Nanobody variants against ribosomal protein uL22

The target was large ribosomal subunit protein uL22 from Rickettsia canadensis: MVQENKNFATAKAKSIRVSPRKLNLVAAFIRNMKVSEALVQLTFSPKRIAKVVKTCLQSAIANAENNLGLDIDRLVVTKATVGKALVMKRVMPRAKGRATRINKFFSNLYITVTEKEDN

The starting binder was a 123-residue nanobody (VHH): EVQLVESGGGLVQPGGSLRLSCAASGFTISTYDMSWVRQAPGKGLEWIGVIFKPGIITYNPSLKSLVTISRDNSKNTLYLQMNSLRAEDTATYYCAREATEYDPNPGPFGFIWGQGTTVTVSS

Backbone model:
């Protein structure tokens, strides 16, 4: 039986404590980069969240190499998307029975790397 | 305890070559991103290259033709081969490992740094 060959792999990082807007700035920055360039840009980025994005990217690269046998030298970040995950809604008691609502945003990150031709 | 010990520095003539070593202990080098960085006297830090966990090696474009990074996992050692050395390559050369949540007070770029080895390029 002939197995399907995929030329892409994905990874996700769930429940990241950052707003989707802030996470998406970093995700958009690496979109369409070769994985080697994306890794360097994330490594030396001053942004705190860049390490989380780098870890997710490295998981996608590992999936591509270990599970699919793709050539990591040819991998490109073809998809880097952000989803809203959890919003923790909290109610803090206040004087005279009033309550204050507090929202904590969590985001999901999805990275796809695709093997591309060298040319 | 995590330790990075650089060696192989010294005086070399212009046009010469030198191989620096970074012996790692307390961790396995193949499971972390590792980097070489240098600092010329009176200058800021300049990254040379990074070897990432999946084996991807990326160099600073300004140094790409002059340097090669490698590792020997059996010796838990990272290497920097430098060729065609010039006076401006005189610097202290540092080996660095990515920091994790278990590493207190990481240095610049969130890395843990060795003590460095000094290379002087002079006739």
């Amino acid at each position: 039986m002939v197995q399907e060959n995929k030329n892409f792999a994905t990874a996700k990082a769930k429940s990241i404590r950052v707003s989707p807007r802030k996470l998406n700035l970093v995700a958009a920055f690496i979109r369409n980069m070769k994985v080697s360039e994306a890794l360097v840009q994330l490594t030396f980025s001053p942004k705190r969240i860049a390490k989380v994005v780098k870890t997710c990217l490295q998981s996608a690269i590992a999936n591509a190499e270990n599970n699919l046998g793709l050539d990591i030298d040819r991998l490109v970040v073809t998809k880097a998307t952000v989803g809203k995950a959890l919003v923790m809604k909290r109610v803090m008691p206040r004087a005279k029975g009033r309550a204050t609502r507090i929202n904590k945003f969590f985001s999901n990150l999805y990275i796809t790397v695709t093997e591309k031709e060298d040319n | 305890e995590v330790q990075l010990v650089e060696s192989g520095g010294g005086l070399v003539q212009p046009g010469g070559s030198l191989r620096l070593s970074c012996a790692a202990s307390g961790f396995t080098i193949s499971t972390y991103d590792m980097s070489w960085v240098r600092q010329a006297p009176g200058k800021g830090l300049e990254w040379i290259g990074v070897i990432f966990k999946p084996g991807i090696i990326t160099y600073n474009p300004s140094l790409k033709s002059l340097v090669t990074i490698s590792r020997d996992n059996s010796k838990n050692t990272l290497y920097l081969q430098m060729n065609s050395l010039r006076a401006e390559d005189t610097a202290t050369y540092y080996c660095a490992r990515e920091a994790t949540e278990y590493d207190p007070n990481p240095g610049p770029f969130g890395f843990i740094w060795g003590q460095g080895t000094t290379v002087t390029v002079s006739s």

The site lay on a helical face of the target. Binder W47 (framework), V50 (CDR2) and F109 (CDR3) gathered around target F44, with binder F111 against target T43. Binder F52 rested on target L39, V40 and K54, binder W47 and T58 also met V40, and binder I56 reached target I72. On the polar side, binder D33 (CDR1) formed a salt bridge with target K54 and a hydrogen bond to target Q58, while binder A99 made a backbone hydrogen bond to target K51.

Numbering is sequential along each chain and follows no antibody scheme, and every mutation is in the binder. All structures and binding outcomes here were computed, and none was checked by experiment.

Round 1. I56L+F109W was predicted to improve binding over the starting design. In CDR2, leucine kept the contact with target I72 and added target S36, while in CDR3 tryptophan took over the packing on target F44. Binder P54 also came to rest against I72. A better aliphatic fit or a broader ring could each have helped, but the two mutations arrived together. This variant became the running best.

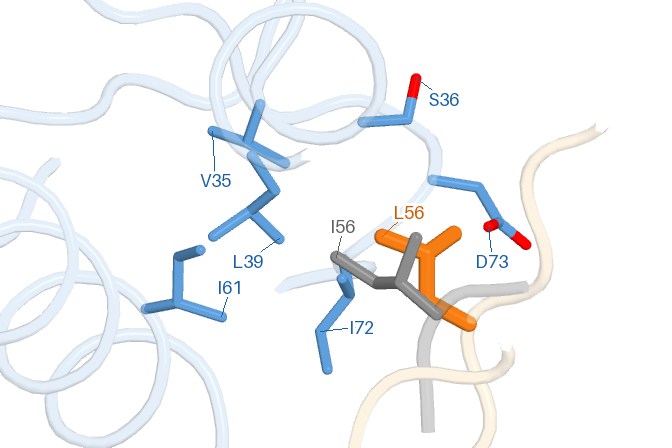
I56L near target S36, I72 and D73, with the old side chain gray, the new one orange and target residues blue. These views use one predicted model apiece and draw its polar contacts as dashes; the text goes by what most predictions agree on, which may be fewer bonds.

Round 2. With F52M+P54I, predicted binding was far weaker than for the running best. Binder F52 had lain across target L39, V40 and K54, and binder P54 against target I72. The variant could not be placed reliably on the target, so there were no new contacts to interpret, and both mutations were dropped.

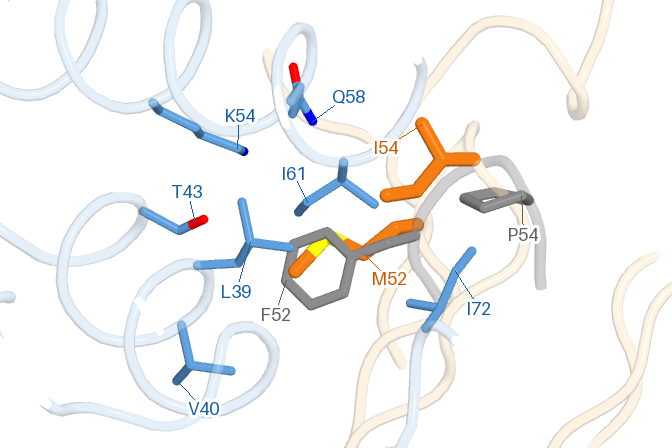
F52M and P54I with target L39, V40, K54 and I72.

Round 3. T58L lowered predicted affinity. Threonine had packed only on target V40, whereas leucine spread over target S36, L39 and V40. Its binder neighbours gave up contacts, however: F52 lost V40, P54 lost I72 and L56 lost S36. The larger side chain probably crowded the rest of CDR2, so a local gain came at the loop's expense. Threonine stayed.

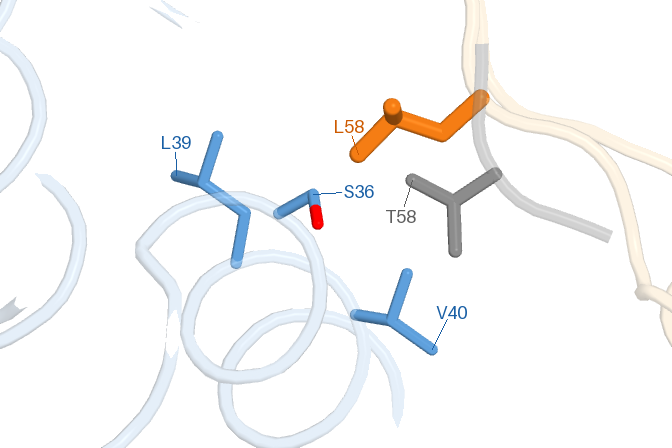
T58L beside target S36, L39 and V40.

Round 4. S35V+F52W was predicted to impair binding. Valine in CDR1 packed on target F44, which serine had only grazed, and tryptophan kept target L39 and V40 but no longer lay against target K54. Binder P54, L56 and F111 also lost target I72, S36 and F44, respectively. Those scattered losses seem to have outweighed the added packing, and the pair was not kept.

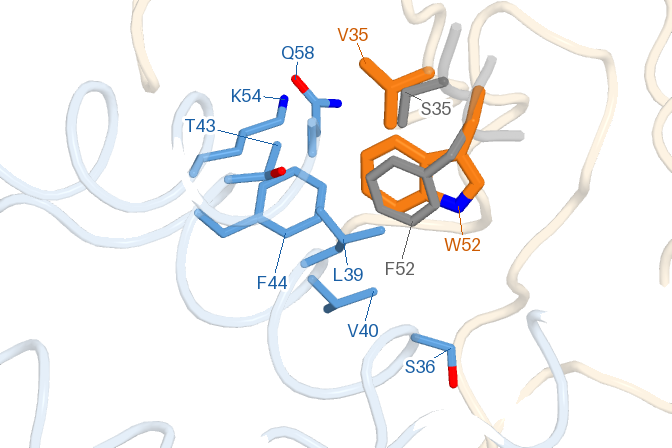
F52W and S35V among target L39, V40, F44 and K54.

Round 5. For F52S+L56V, predicted affinity was much lower. Both mutations shortened CDR2 side chains, removing the ring that had covered target L39, V40 and K54 and trimming the leucine that had reached target S36 and I72. Loss of nonpolar surface is a plausible cause, although no dependable bound structure emerged to confirm it.

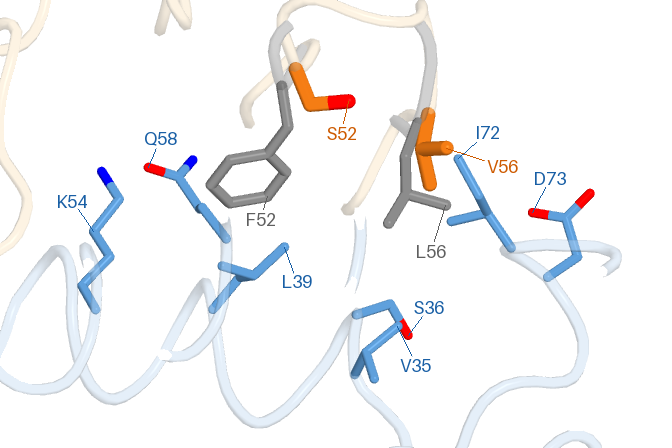
F52S and L56V laid onto the earlier design's pose, near target S36, L39, K54 and I72.

Round 6. T58A+A99N was predicted to be beneficial. Alanine only brushed target S36 and V40, where threonine had packed on V40, and asparagine preserved the backbone hydrogen bond to target K51. These contacts do not explain the gain. A preference for a small residue at binder position 58 would fit round 3, but the asparagine could equally have been responsible. Both mutations joined the running best.

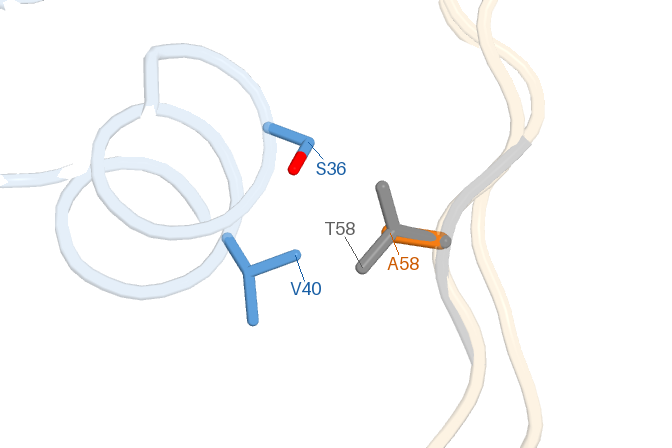
T58A next to target S36 and V40.

Round 7. D33F+F111R was predicted to diminish binding sharply. Phenylalanine could supply neither the aspartate's salt bridge to target K54 nor its hydrogen bond to target Q58, and arginine put a charge where a ring had packed on target T43 and F44. Either mismatch might have been enough, but the modelled complex was too uncertain to show what the new residues did.

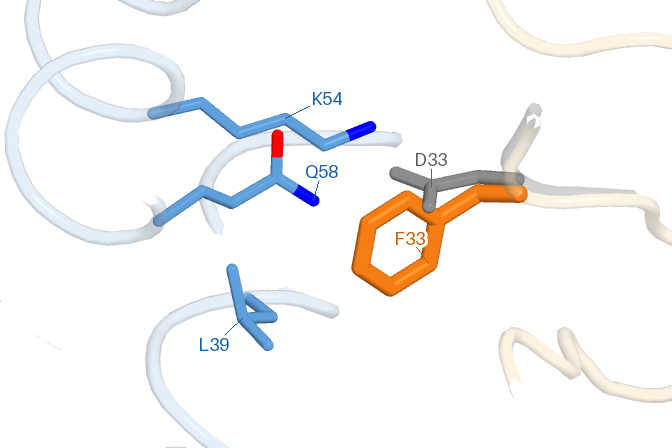
D33F superposed on the earlier design's pose, with target L39, K54 and Q58.

Round 8. Predicted binding was far weaker with F52M+K53D. Binder K53 had made only glancing contact with target Q58, while binder F52 had been seated on target L39, V40 and K54. As in round 2, the variant had no reliable placement. The shared F52M suggests that a flexible chain substituted poorly for the flat ring, though it was never tested alone and the charge reversal may have contributed.

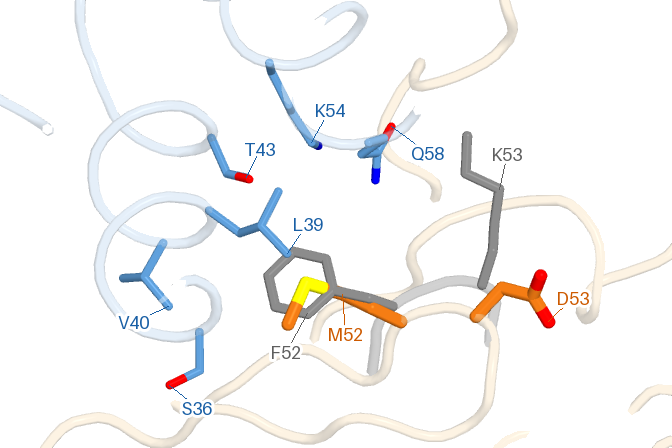
F52M and K53D laid onto the earlier design's pose, beside target L39, V40, K54 and Q58.

Round 9. F52Y was predicted to be strongly deleterious. Tyrosine still packed on target L39 and K54, and it formed hydrogen bonds to target T43 and to the backbone of L39 and V40, but the packing on V40 was gone. The only chemical difference was a hydroxyl. Burying that group may have cost more in desolvation and fit than its hydrogen bonds repaid, so phenylalanine remained in the running best.

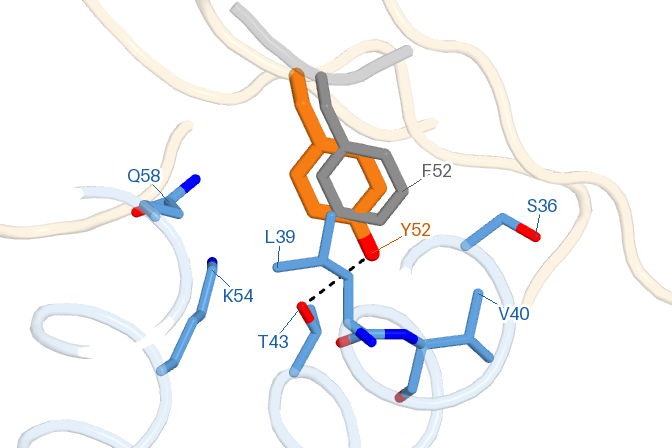
F52Y with target L39, V40, T43 and K54.

Round 10. V50M+W109V gave a much lower predicted affinity. Both original residues had packed on target F44. Methionine lay against target T43 instead, and the valine at 109 had no lasting contact with the target. The nanobody shifted on the site, and binder L56 lost target S36. Breaking up the cluster around F44 probably loosened an anchor, and neither mutation was retained.

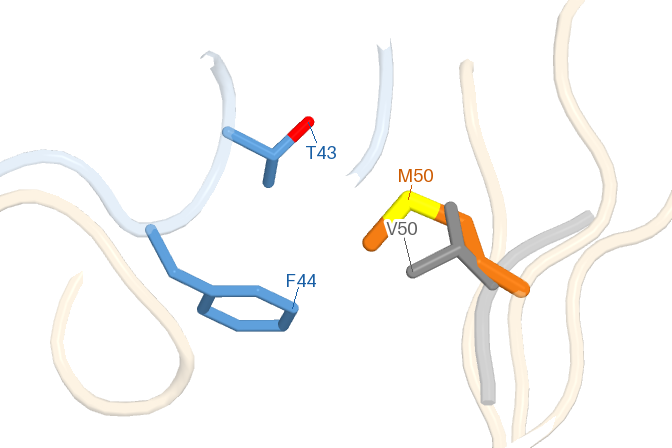
V50M beside target T43 and F44.

Round 11. D33S+F52L was predicted to impair binding severely. Serine scarcely reached target K54 and Q58, so the aspartate's salt bridge and hydrogen bond disappeared. Leucine held on to target L39 but missed V40 and K54. Target K54 thus lost both a charge partner and the ring against its side chain, although the damage could not be apportioned between the mutations.

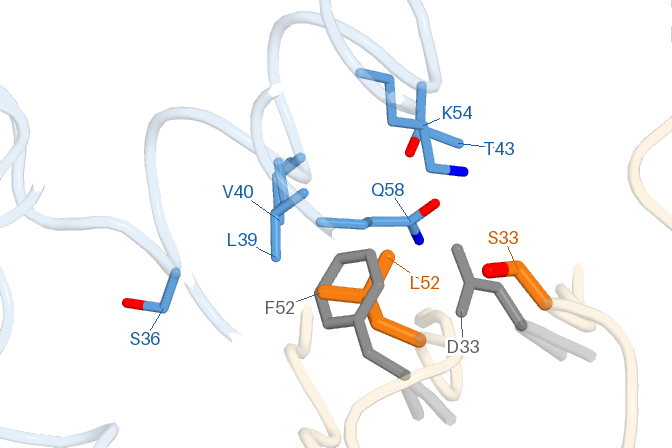
F52L and D33S near target L39, V40, K54 and Q58.

Round 12. P54L was predicted to boost binding. Proline had packed on target I72, whereas leucine lay against target Q58, I61 and A62, and binder L56 continued to cover I72. As the sole mutation, P54L can take the credit, most likely because its longer nonpolar side chain covered helical surface that proline had not. The isoleucine of round 2 had come with F52M and so offered no fair comparison. P54L was carried into the running best.

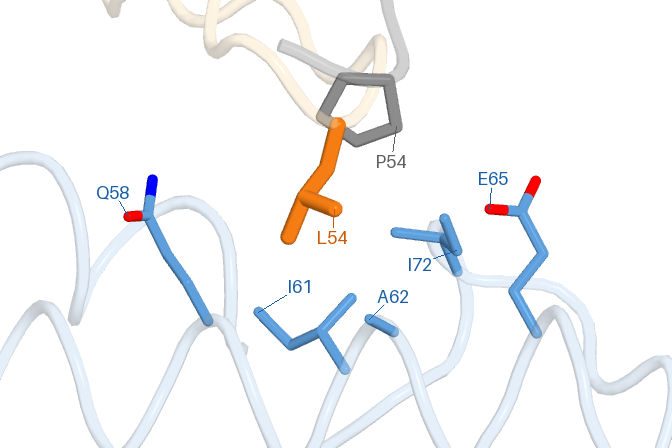
P54L among target Q58, I61, A62 and I72.

Round 13. With L56D+F111N, predicted affinity was far lower. Binder L56 had packed on target I72 and D73, and binder F111 on target T43 and F44. Both replacements were polar, and the aspartate would have brought a negative charge close to D73. Lost hydrophobic packing and charge repulsion are reasonable guesses, but no trustworthy arrangement of the complex was obtained.

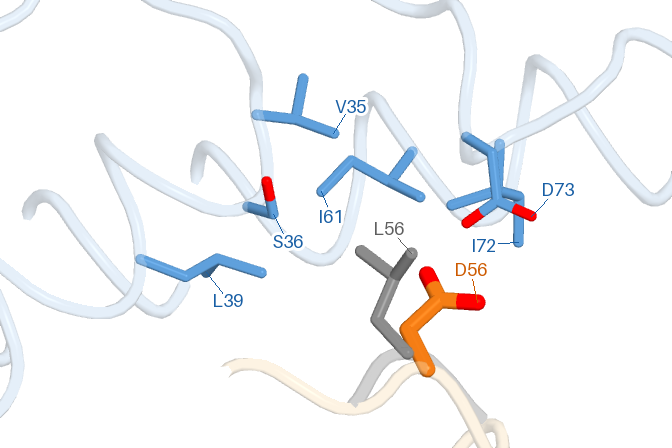
L56D superposed on the earlier design's pose, near target S36, I72 and D73.

Round 14. F52W+G110I was predicted to be highly deleterious. Tryptophan enlarged the ring that had sat on target L39, V40 and K54, and isoleucine replaced a CDR3 glycine that had just skimmed target K51. The binding geometry was left unresolved. The drop exceeded that for F52W with S35V, hinting at a cost for bulk at binder position 110, although the running best had also changed since round 4.

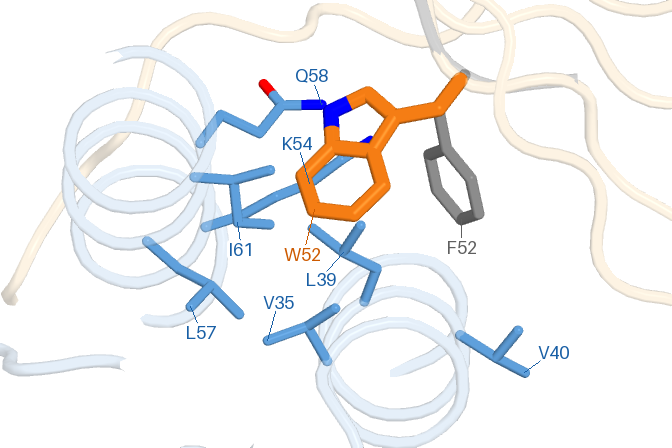
F52W laid onto the earlier design's pose, with target L39, V40, K54 and Q58.

Round 15. W109V made predicted binding much weaker. Tryptophan had packed on target F44, and valine kept no consistent hold on the target. The nanobody moved, binder V50 lost F44, and binder K53 lost the hydrogen bond it had by then formed to target Q58. This mutation was therefore sufficient for a large loss without the V50M of round 10, suggesting that the ring helped orient the whole binder.

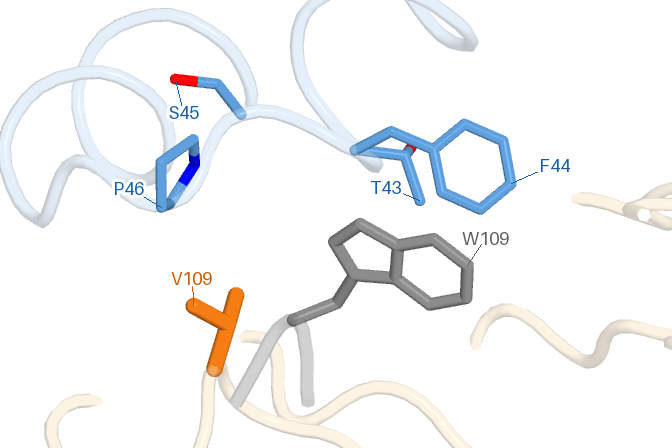
W109V beside target T43, F44, S45 and P46.

Round 16. F52R+G110L was predicted to diminish binding greatly. Arginine replaced the ring on target L39, V40 and K54 with a positive charge, presumably unwelcome beside nonpolar residues and a lysine. Leucine added bulk where glycine had lightly met target K51. No credible bound model was available to separate these effects, and the running best stood.

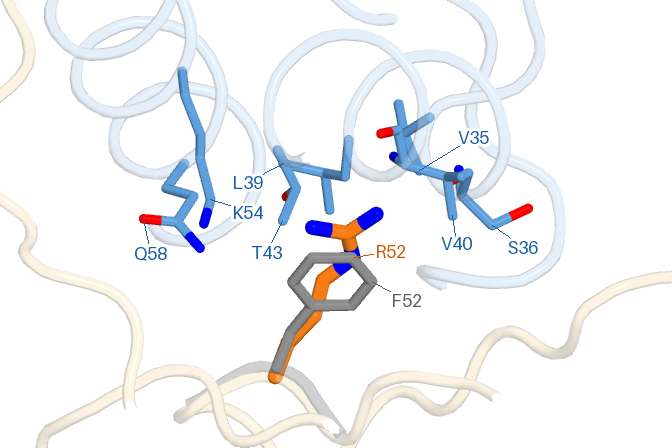
F52R superposed on the earlier design's pose, among target L39, V40, T43 and K54.

The best design overall came from round 12 and carried P54L+L56's parent mutation I56L, along with T58A+A99N+F109W. Its predicted binding was far stronger than that of the start, and its interface was modelled with confidence.

Its sequence was: EVQLVESGGGLVQPGGSLRLSCAASGFTISTYDMSWVRQAPGKGLEWIGVIFKLGLIAYNPSLKSLVTISRDNSKNTLYLQMNSLRAEDTATYYCARENTEYDPNPGPWGFIWGQGTTVTVSS

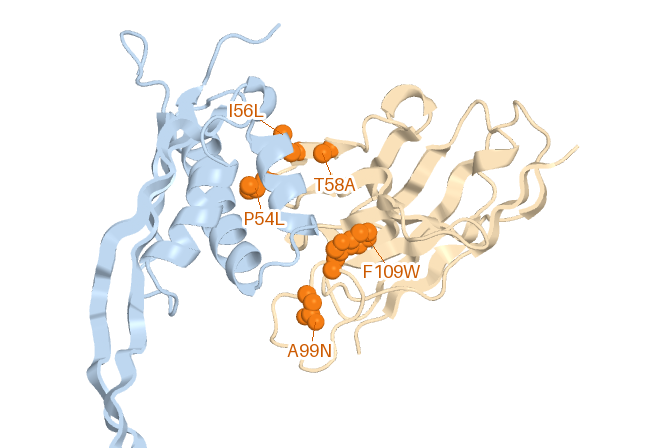
The whole final complex, with the target pale blue, the binder pale orange and the side chains that differ from the start as orange spheres.

For this target, the predictions favored two hydrophobic anchors. One was phenylalanine at binder position 52, against target L39, V40 and K54. Every variant that replaced it fared worse, although only tyrosine was tested alone. The other was the cluster of binder W47, V50, W109 and F111 around target F44, with a large aromatic residue preferred at 109. Leucines at binder positions 54 and 56 extended the nonpolar surface over target I61, A62 and I72, while binder position 58 appeared best kept small.

The favored design also answered the target's polar groups. Binder D33 and E98 formed salt bridges with target K54, binder D33 and K53 hydrogen bonded to target Q58, and binder N99 kept the backbone hydrogen bond to target K51.

The clearest things to avoid in the binder were a hydroxyl on the ring at 52, valine at 109 and leucine at 58. On the less direct evidence of paired mutations, the predictions also disfavored losing the acid at 33, placing polar or charged residues at 56 or 111, and replacing G110 with a bulky side chain. Added contacts did not pay when they came at the expense of the existing packing.